The target is a serine aminopeptidase S33 domain-containing protein from Bacillaceae.

Target sequence, possibly a single domain: MHIRPAKELFLKGNDKGILLLHSYTSHTRDMKKLAEYLNKQIDCTCYVPLFNGHGEQSESLLTTTIHDWWKDVQEAYDFLQTQGVKKISVIGLSVGGIFTLKLAQEKPIDRLIVMSVPKDRTP

Starting nanobody, numbered sequentially along the chain: QVQLQESGGGLVQPGGSLRLSCAASGTLSSDGSVGWYRQAPGKERELVASILSNGYPYYAESVEGRFTISRDNVKNTLYLQMNSLKPEDTAMYYCRDKGSGSWGQGTQVTVSS

In silico complex, binder last:
Amino acid sequence: MHIRPAKELFLKGNDKGILLLHSYTSHTRDMKKLAEYLNKQIDCTCYVPLFNGHGEQSESLLTTTIHDWWKDVQEAYDFLQTQGVKKISVIGLSVGGIFTLKLAQEKPIDRLIVMSVPKDRTP
Amino acid sequence: QVQLQESGGGLVQPGGSLRLSCAASGTLSSDGSVGWYRQAPGKERELVASILSNGYPYYAESVEGRFTISRDNVKNTLYLQMNSLKPEDTAMYYCRDKGSGSWGQGTQVTVSS
């Protein structure tokens, strides 16, 4: 089966913000489905950012560093803050889970959920 | 591989206006945000404005109300209209396409009396 290109998703909702952080391109579909579910079920404002180099032109992944993705995470948090949300919760998968833990050390986060993060990697 | 080229920078007095253009050699990403960053001497590069893939704009607090970002998908060009310029806006301005990971080479904006 051909892997589909990753795409960012923003769903405007109420004043409860949820940032959903993917890992690799195959994970963005699951994060987008979760965001759609949460937005539909509880009317939260959801953002699934696209990390640098994960678009249709995926050859650029080889030139992108983990530091670039960390900057993308910080920018995504800041974007969500401008959308009229009062609290931001973060859900992260794998590498996105590591970023979730790191973000919690630097920014106000209401709740966090991390999935499929290696057991020996903690903040 | 998308190549990005900025233009429209220059020297302007406080209160003046400039319009930056970012011409892409191919299609600007529809998968991720495209935007403008700036870097002043001795400071980190910071996000100024972006357009998400769904068309939602973002503006940094320091420029909201003064700057307007737009894109032309026919011309594959990203624009930044900068009004009411202040000395604090002096920086090298870069275009970025997050989908492809491409950066432009930058255009200098200098606001001085």
């Amino acid at each position: 089966m051909h892997i589909r290109p990753a795409k960012e998703l923003f769903l405007k909702g109420n004043d409860k913000g949820i940032l959903l952080l993917h890992s690799y391109t195959s994970h963005t579909r699951d994060m987008k489905k979760l965001a759609e579910y949460l937005n539909k079920q509880i009317d939260c404002t959801c953002y699934v950012p696209l990390f640098n180099g994960h678009g249709e032109q995926s050859e650029s992944l080889l030139t992108t560093t983990i530091h670039d993705w960390w900057k993308d995470v910080q920018e995504a948090y800041d974007f969500l803050q401008t959308q009229g949300v009062k609290k931001i919760s973060v859900i992260g998968l794998s590498v996105g889970g590591i970023f979730t833990l790191k973000l919690a050390q630097e920014k106000p986060i209401d709740r966090l959920i991390v999935m499929s993060v290696p057991k020996d990697r903690t903040p | 591989q998308v190549q990005l080229q900025e233009s429209g920078g220059g020297l302007v007095q406080p209160g003046g206006s400039l319009r930056l253009s970012c011409a892409a050699s191919g299609t600007l990403s529809s998968d991720g945000s495209v935007g403008w960053y700036r870097q002043a001497p001795g400071k980190e590069r910071e996000l100024v404005a972006s357009i998400l893939s769904n068309g939602y704009p973002y503006y940094a607090e320091s420029v909201e109300g003064r700057f307007t970002i737009s894109r032309d998908n026919v011309k594959n060009t990203l624009y930044l209209q900068m009004n009411s310029l202040k000395p604090e806006d002096t920086a090298m301005y870069y275009c970025r396409d997050k989908g492809s990971g491409s950066w432009g080479q930058g255009t200098q904006v200098t606001v001085s009396s």

All structures and binding effects described here are computed predictions, not laboratory measurements.

## Candidate 1

The first mutation is phenylalanine in place of Leu52, a CDR2 residue that rests against the target's Glu8, Phe10, Tyr47 and Phe79. Next to the starting nanobody, this variant is predicted to bind far worse. No reliable binding pose emerges, perhaps because the rigid ring fits poorly where leucine nestles among aromatics. The starting nanobody remains the working design.

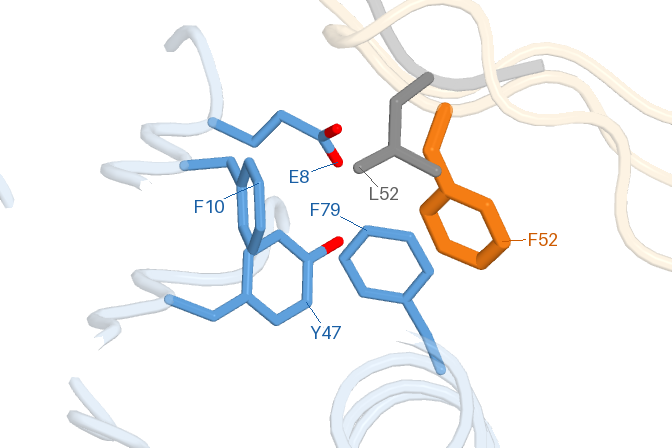
Phenylalanine (new, orange) in place of Leu52 (old, gray), with target residues Glu8, Phe10, Tyr47 and Phe79 in blue. Dashes in these pictures mark polar contacts in a single prediction; only those that persist from model to model count as bonds in the text.

## Candidate 2

Phenylalanine in place of Leu52 now comes with arginine in place of Ser100, a CDR3 residue whose backbone hydrogen-bonds to target Ser60. Predicted binding versus the working design: weaker. The pose is again uncertain. The loss is smaller than with phenylalanine alone, so arginine may compensate in part.

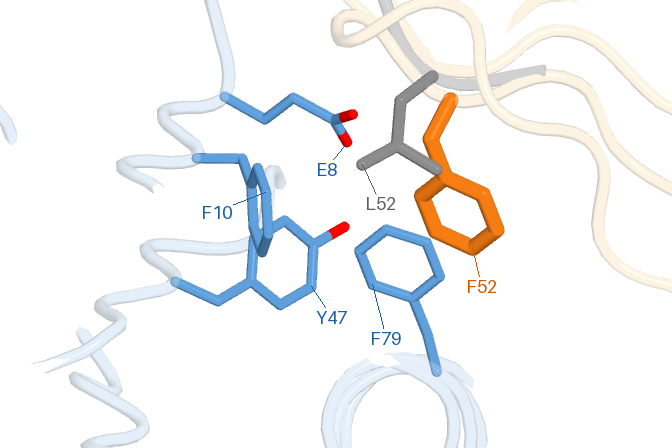
Phenylalanine in place of Leu52, beside target Glu8, Phe10, Tyr47 and Phe79.

## Candidate 3

This candidate has leucine in place of Gly99, which joins CDR3 to target Gly55 through a hydrogen bond between backbones. The model's output for this mutation is severely impaired binding, with no dependable pose. Such a close approach of two main chains probably leaves little room for a side chain.

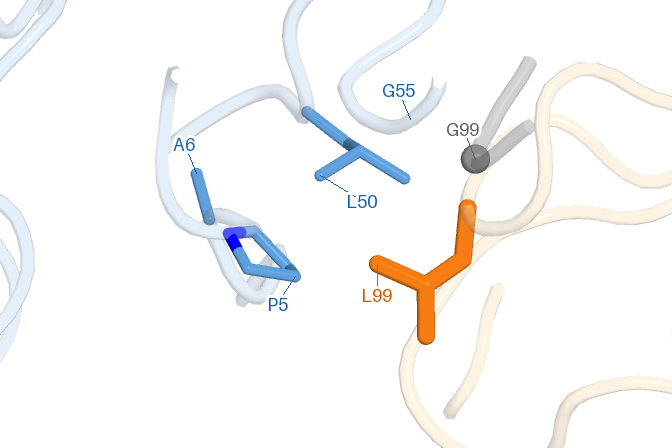
Leucine in place of Gly99, with target Pro5, Ala6, Leu50 and Gly55.

## Candidate 4

CDR1 receives glutamate in place of Asp31 and alanine in place of Gly32. Asp31 lies against target Lys7 and Gly55 and hydrogen-bonds to the backbones of target Glu8 and Glu56, close to the latter's negative charge. Gly32 only grazes target Glu8 and Leu50.

With both mutations present, the binder's hold is expected to loosen greatly. The model cannot place this variant reliably. A longer acid may disturb the backbone bonds while retaining the repulsion, but alanine's share is unknown.

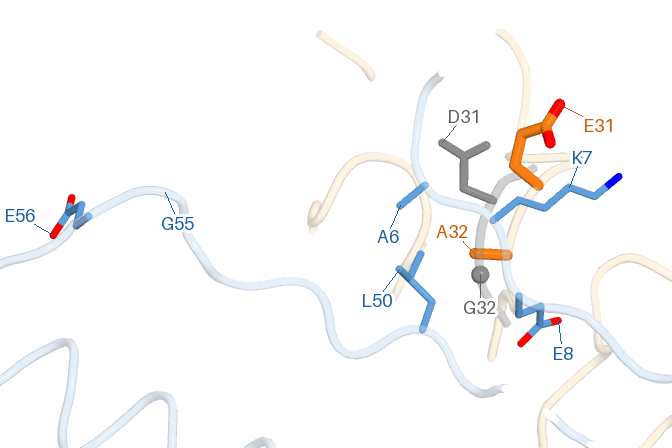
Glutamate in place of Asp31 and alanine in place of Gly32, near target Lys7, Glu8, Leu50 and Glu56.

## Candidate 5

Threonine in place of Ser33 accompanies phenylalanine in place of Leu52. The backbone of Ser33, in CDR1, hydrogen-bonds to target Glu8, which Leu52 also touches. Next to the working design, this variant binds worse in the model, and its position is unresolved. Threonine may soften the cost of phenylalanine without cancelling it.

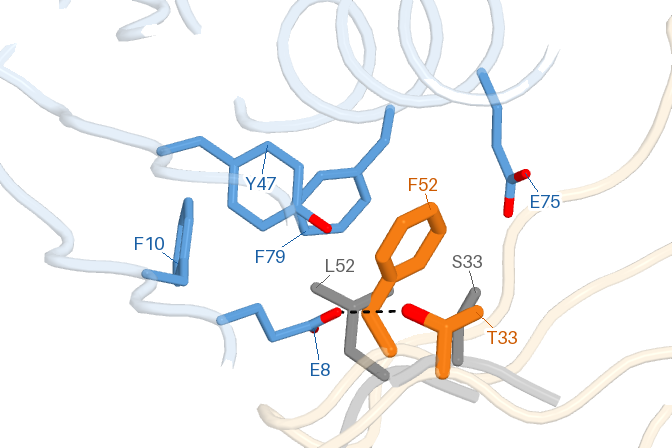
Phenylalanine in place of Leu52 and threonine in place of Ser33, with target Glu8, Phe10, Tyr47 and Phe79.

## Candidate 6

The mutation is arginine in place of Lys98. This CDR3 lysine pairs its backbone with target Gly53 and forms salt bridges with target Asp72 and Glu75. Predicted binding versus the working design: about equivalent.

Arginine keeps these interactions and also touches target Leu50. Either positive side chain seems to suit this acidic patch, and the working design keeps lysine.

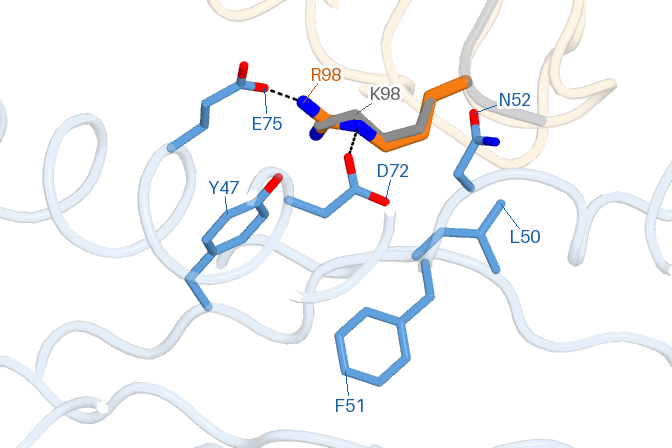
Arginine in place of Lys98, with target Leu50, Asp72 and Glu75.

## Candidate 7

Here serine in place of Gly32 is paired with leucine in place of Ser100. The glycine brushes target Glu8 and Leu50, while the backbone of Ser100 bonds to target Ser60. The model reports greatly impaired binding for the pair. Without a trustworthy pose, contacts cannot explain the loss or assign it to either mutation.

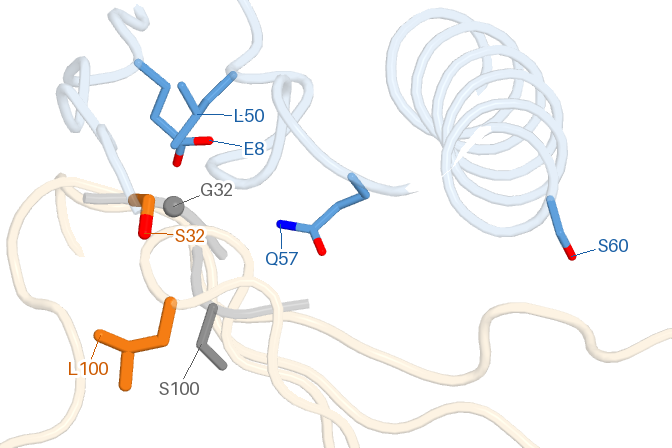
Leucine in place of Ser100 and serine in place of Gly32, with target Glu8, Leu50, Gln57 and Ser60.

## Candidate 8

Alanine in place of Gly32 returns, with leucine in place of Pro57, a CDR2 residue in faint contact with target Phe79. Provided both are present, the binder's hold is predicted to loosen. No clear pose results. Proline restricts the backbone, so losing it might unsettle CDR2, although alanine could also be responsible.

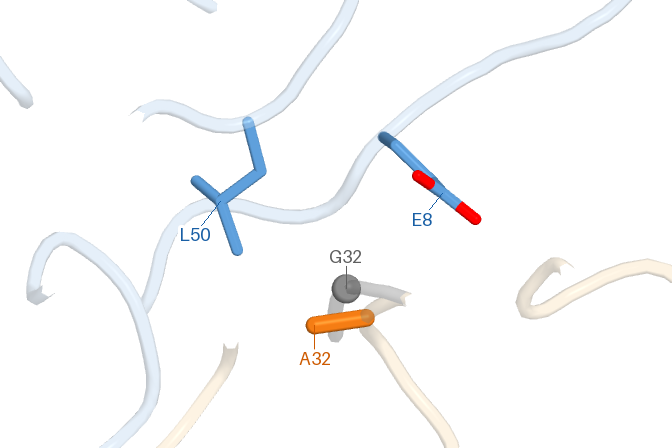
Alanine in place of Gly32, beside target Glu8 and Leu50.

## Candidate 9

This candidate carries phenylalanine in place of Tyr56 and histidine in place of Arg96. Tyr56, in CDR2, leans on target Phe10. Arg96, in CDR3, hydrogen-bonds to target Asn52 and forms salt bridges with target Asp72 and Glu75.

Next to the working design, the variant is predicted to bind worse, and its placement is doubtful. Histidine is shorter and mostly uncharged, so lost salt bridges are a plausible cause, though neither mutation is tested alone.

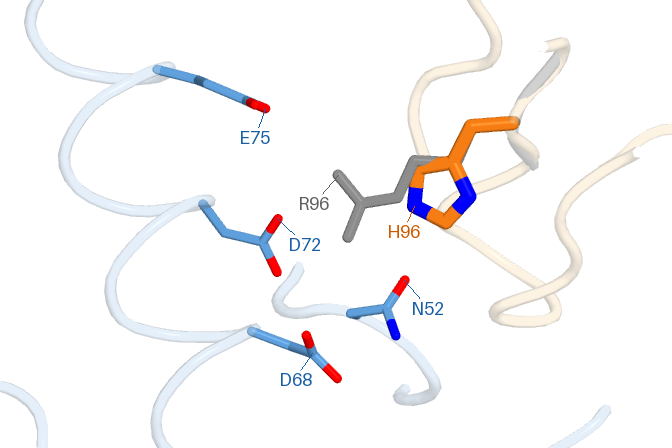
Histidine in place of Arg96, laid onto the earlier design's pose, with target Asn52, Asp68, Asp72 and Glu75.

## Candidate 10

The mutations are methionine in place of Ser33 and serine in place of Gly99. The original residues bond through their backbones to target Glu8 and Gly55, respectively. Computed binding versus the working design: far weaker. The model finds no convincing arrangement, and either larger side chain might crowd a close backbone contact.

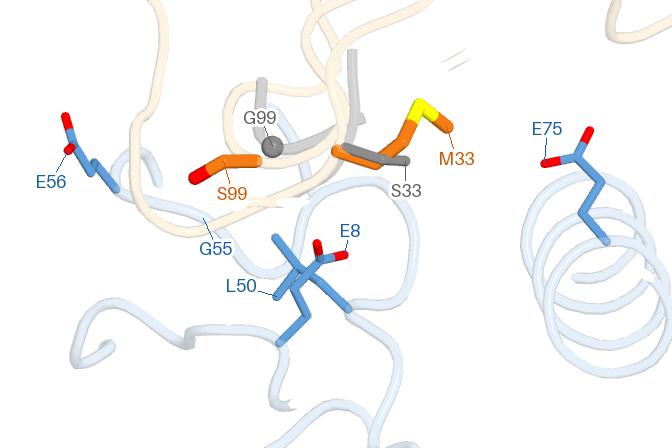
Serine in place of Gly99 and methionine in place of Ser33, with target Glu8, Leu50 and Gly55.

## Candidate 11

Histidine in place of Asp31 removes the acid near target Glu56, and asparagine in place of Ser100 alters the residue bonded to target Ser60. The model's output for the pair is essentially unaltered binding.

His31 keeps the contacts with target Lys7 and Glu8, while Asn100 has no stable partner. Binder Tyr56 gains contacts with target Phe79 and Gln83, but binder Arg96 loses its salt bridge to target Glu75. Gains and losses may cancel, and the working design is unchanged.

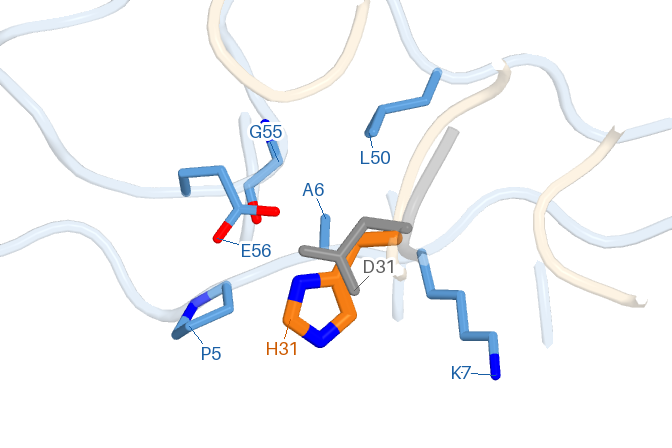
Histidine in place of Asp31, near target Lys7, Gly55 and Glu56.

## Candidate 12

This candidate has asparagine in place of both Asp31 and Ser53. Asp31 sits by target Lys7, Gly55 and Glu56, while Ser53, in CDR2, hydrogen-bonds to target Glu8 through both backbone and side chain. With the two asparagines present, the binder's hold is expected to tighten.

Asn31 retains the contacts with target Lys7 and Glu8, and Asn53 reaches the backbone of that same glutamate, although binder Ser100 loses its bond to target Ser60. Relief of charge repulsion, the new hydrogen bond or both may explain the gain. Both mutations enter the working design.

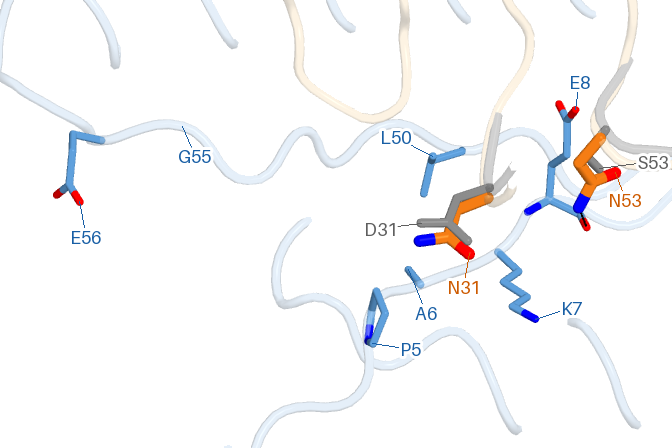
Asparagine in place of Asp31 and of Ser53, with target Lys7, Glu8, Gly55 and Glu56.

## Candidate 13

Aspartate in place of Asn31 comes with alanine in place of Gly32. Asn31 contacts target Lys7 and Glu8, and Gly32 skims target Glu8 and Leu50. Next to the working design, this variant is predicted to bind worse.

Asp31 keeps the same contacts and Ala32 settles against target Leu50, so these contacts do not explain the decline. Restoring a negative charge near target Glu56 may contribute.

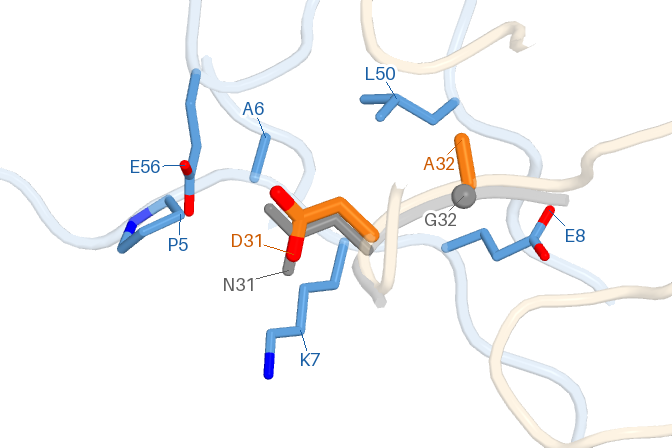
Aspartate in place of Asn31 and alanine in place of Gly32, with target Lys7, Glu8, Leu50 and Glu56.

## Candidate 14

CDR1 now takes asparagine in place of Gly32 and threonine in place of Ser33. The old pair offers light contact with target Leu50 and a backbone hydrogen bond to target Glu8. Predicted binding versus the working design: stronger.

Asn32 lies against target Leu50 and bonds to the backbone of target His54, while Thr33 adds a side-chain bond to target Glu8. Together these apparently outweigh the lost salt bridge between binder Lys98 and target Glu75. Both are carried forward, so position 32 can accept a side chain despite the earlier results.

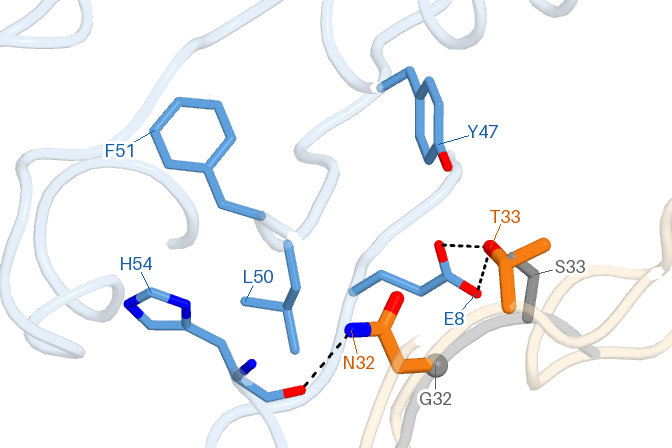
Asparagine in place of Gly32 and threonine in place of Ser33, with target Glu8, Leu50 and His54.

## Candidate 15

Aspartate in place of Asn31 is combined with serine in place of Arg96. At this stage Asn31 contacts target Lys7, Glu8 and Gly55, and Arg96 engages target Asn52 and Asp72. The model returns severely impaired binding and no credible pose. Adding an acid and removing a base both make the binder more negative, which probably suits this acidic surface poorly.

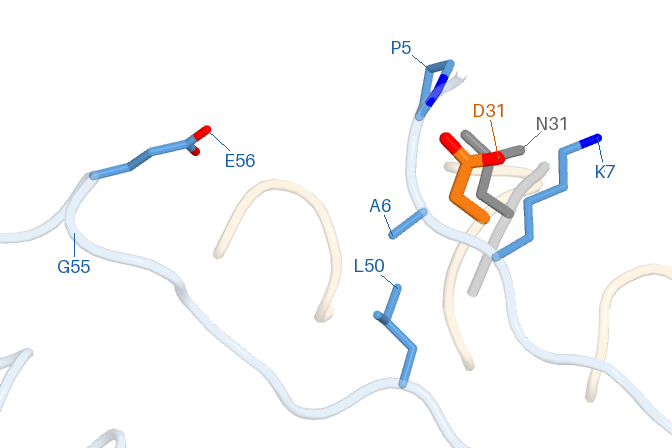
Aspartate in place of Asn31, near target Lys7, Gly55 and Glu56.

## Candidate 16

Arginine in place of Ser100 is now tried alone. In the working design, this serine scarcely reaches target Glu56 and Ser60. Provided arginine is present, the binder's hold is predicted to tighten.

Arg100 lies against target Glu56 and forms a salt bridge with it. Binder Ser29, Ser30 and Asn31 also gain contacts with that glutamate, while binder Tyr56 loses touch with target Phe79. The long, positive side chain may hold the glutamate where CDR1 can reach it. The mutation joins the working design.

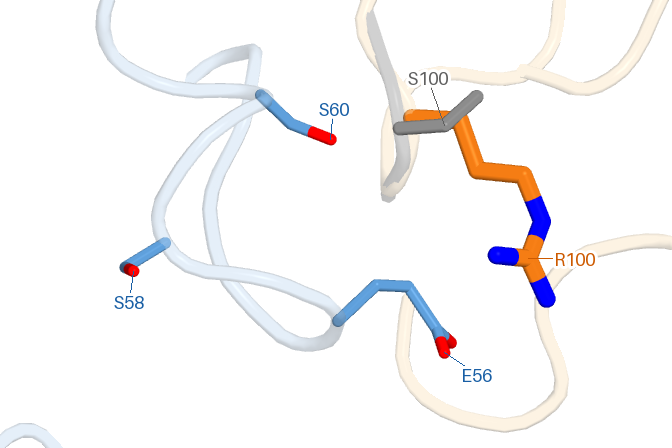
Arginine in place of Ser100, with target Glu56, Ser58 and Ser60.

## Candidate 17

The mutations are glutamate in place of Asn31 and phenylalanine in place of Leu52. Asn31 touches target Lys7 and hydrogen-bonds to target Glu8, Gly55 and Glu56, while Leu52 meets target Glu8, Phe10, Tyr47 and Phe79. Next to the working design, the variant is predicted to bind far worse.

The binder shifts. Glu31 gains a salt bridge with target Lys7 but loses the hydrogen bonds, and Phe52 touches only target Tyr47 and Phe79. Binder Ser29 and Ser30 release target Glu56. New bonds from binder Asn32 and Glu44 apparently cannot compensate, and neither mutation is kept.

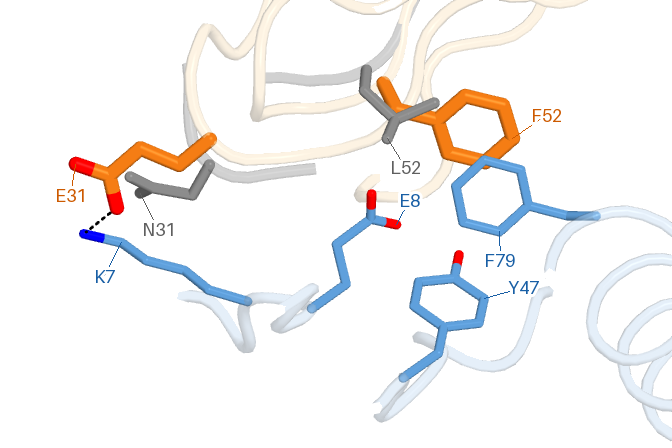
Glutamate in place of Asn31 and phenylalanine in place of Leu52, with the old binder laid onto the new pose beside target Glu8, Lys7, Tyr47 and Phe79.

## What the predictions favor

The best design overall is candidate 16, predicted to bind far better than the start and with a confidently modelled interface. Its new residues are Asn31, Asn32, Thr33, Asn53 and Arg100.

Final sequence: QVQLQESGGGLVQPGGSLRLSCAASGTLSSNNTVGWYRQAPGKERELVASILNNGYPYYAESVEGRFTISRDNVKNTLYLQMNSLKPEDTAMYYCRDKGRGSWGQGTQVTVSS

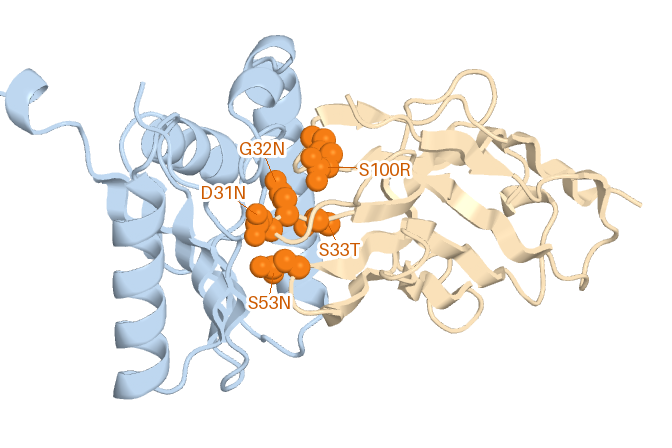
The whole final complex, with the target pale blue, the binder pale orange and the side chains that differ from the start as orange spheres.

Around the target's loop residues Glu8 and His54 to Glu56, the predictions favor neutral hydrogen-bonding side chains: asparagine at binder positions 31, 32 and 53, and threonine at 33. These arrive in pairs, so their individual contributions are unresolved.

Opposite the target's acids, they favor long, positive side chains: Arg100 for target Glu56, and Arg96 with lysine or arginine at 98 for the target helix bearing Asp72 and Glu75. The binder's framework residues Tyr37 and Leu47 also meet that helix. On the target's aromatic patch of Phe10, Tyr47 and Phe79, they favor leucine at 52, flanked by binder Tyr56 and Tyr58.

The predictions argue against phenylalanine at 52, an acid at 31, the loss of Arg96 and the replacement of Gly99. The evidence is most direct for phenylalanine at 52 and leucine at 99, each of which alone causes a large loss in predicted binding.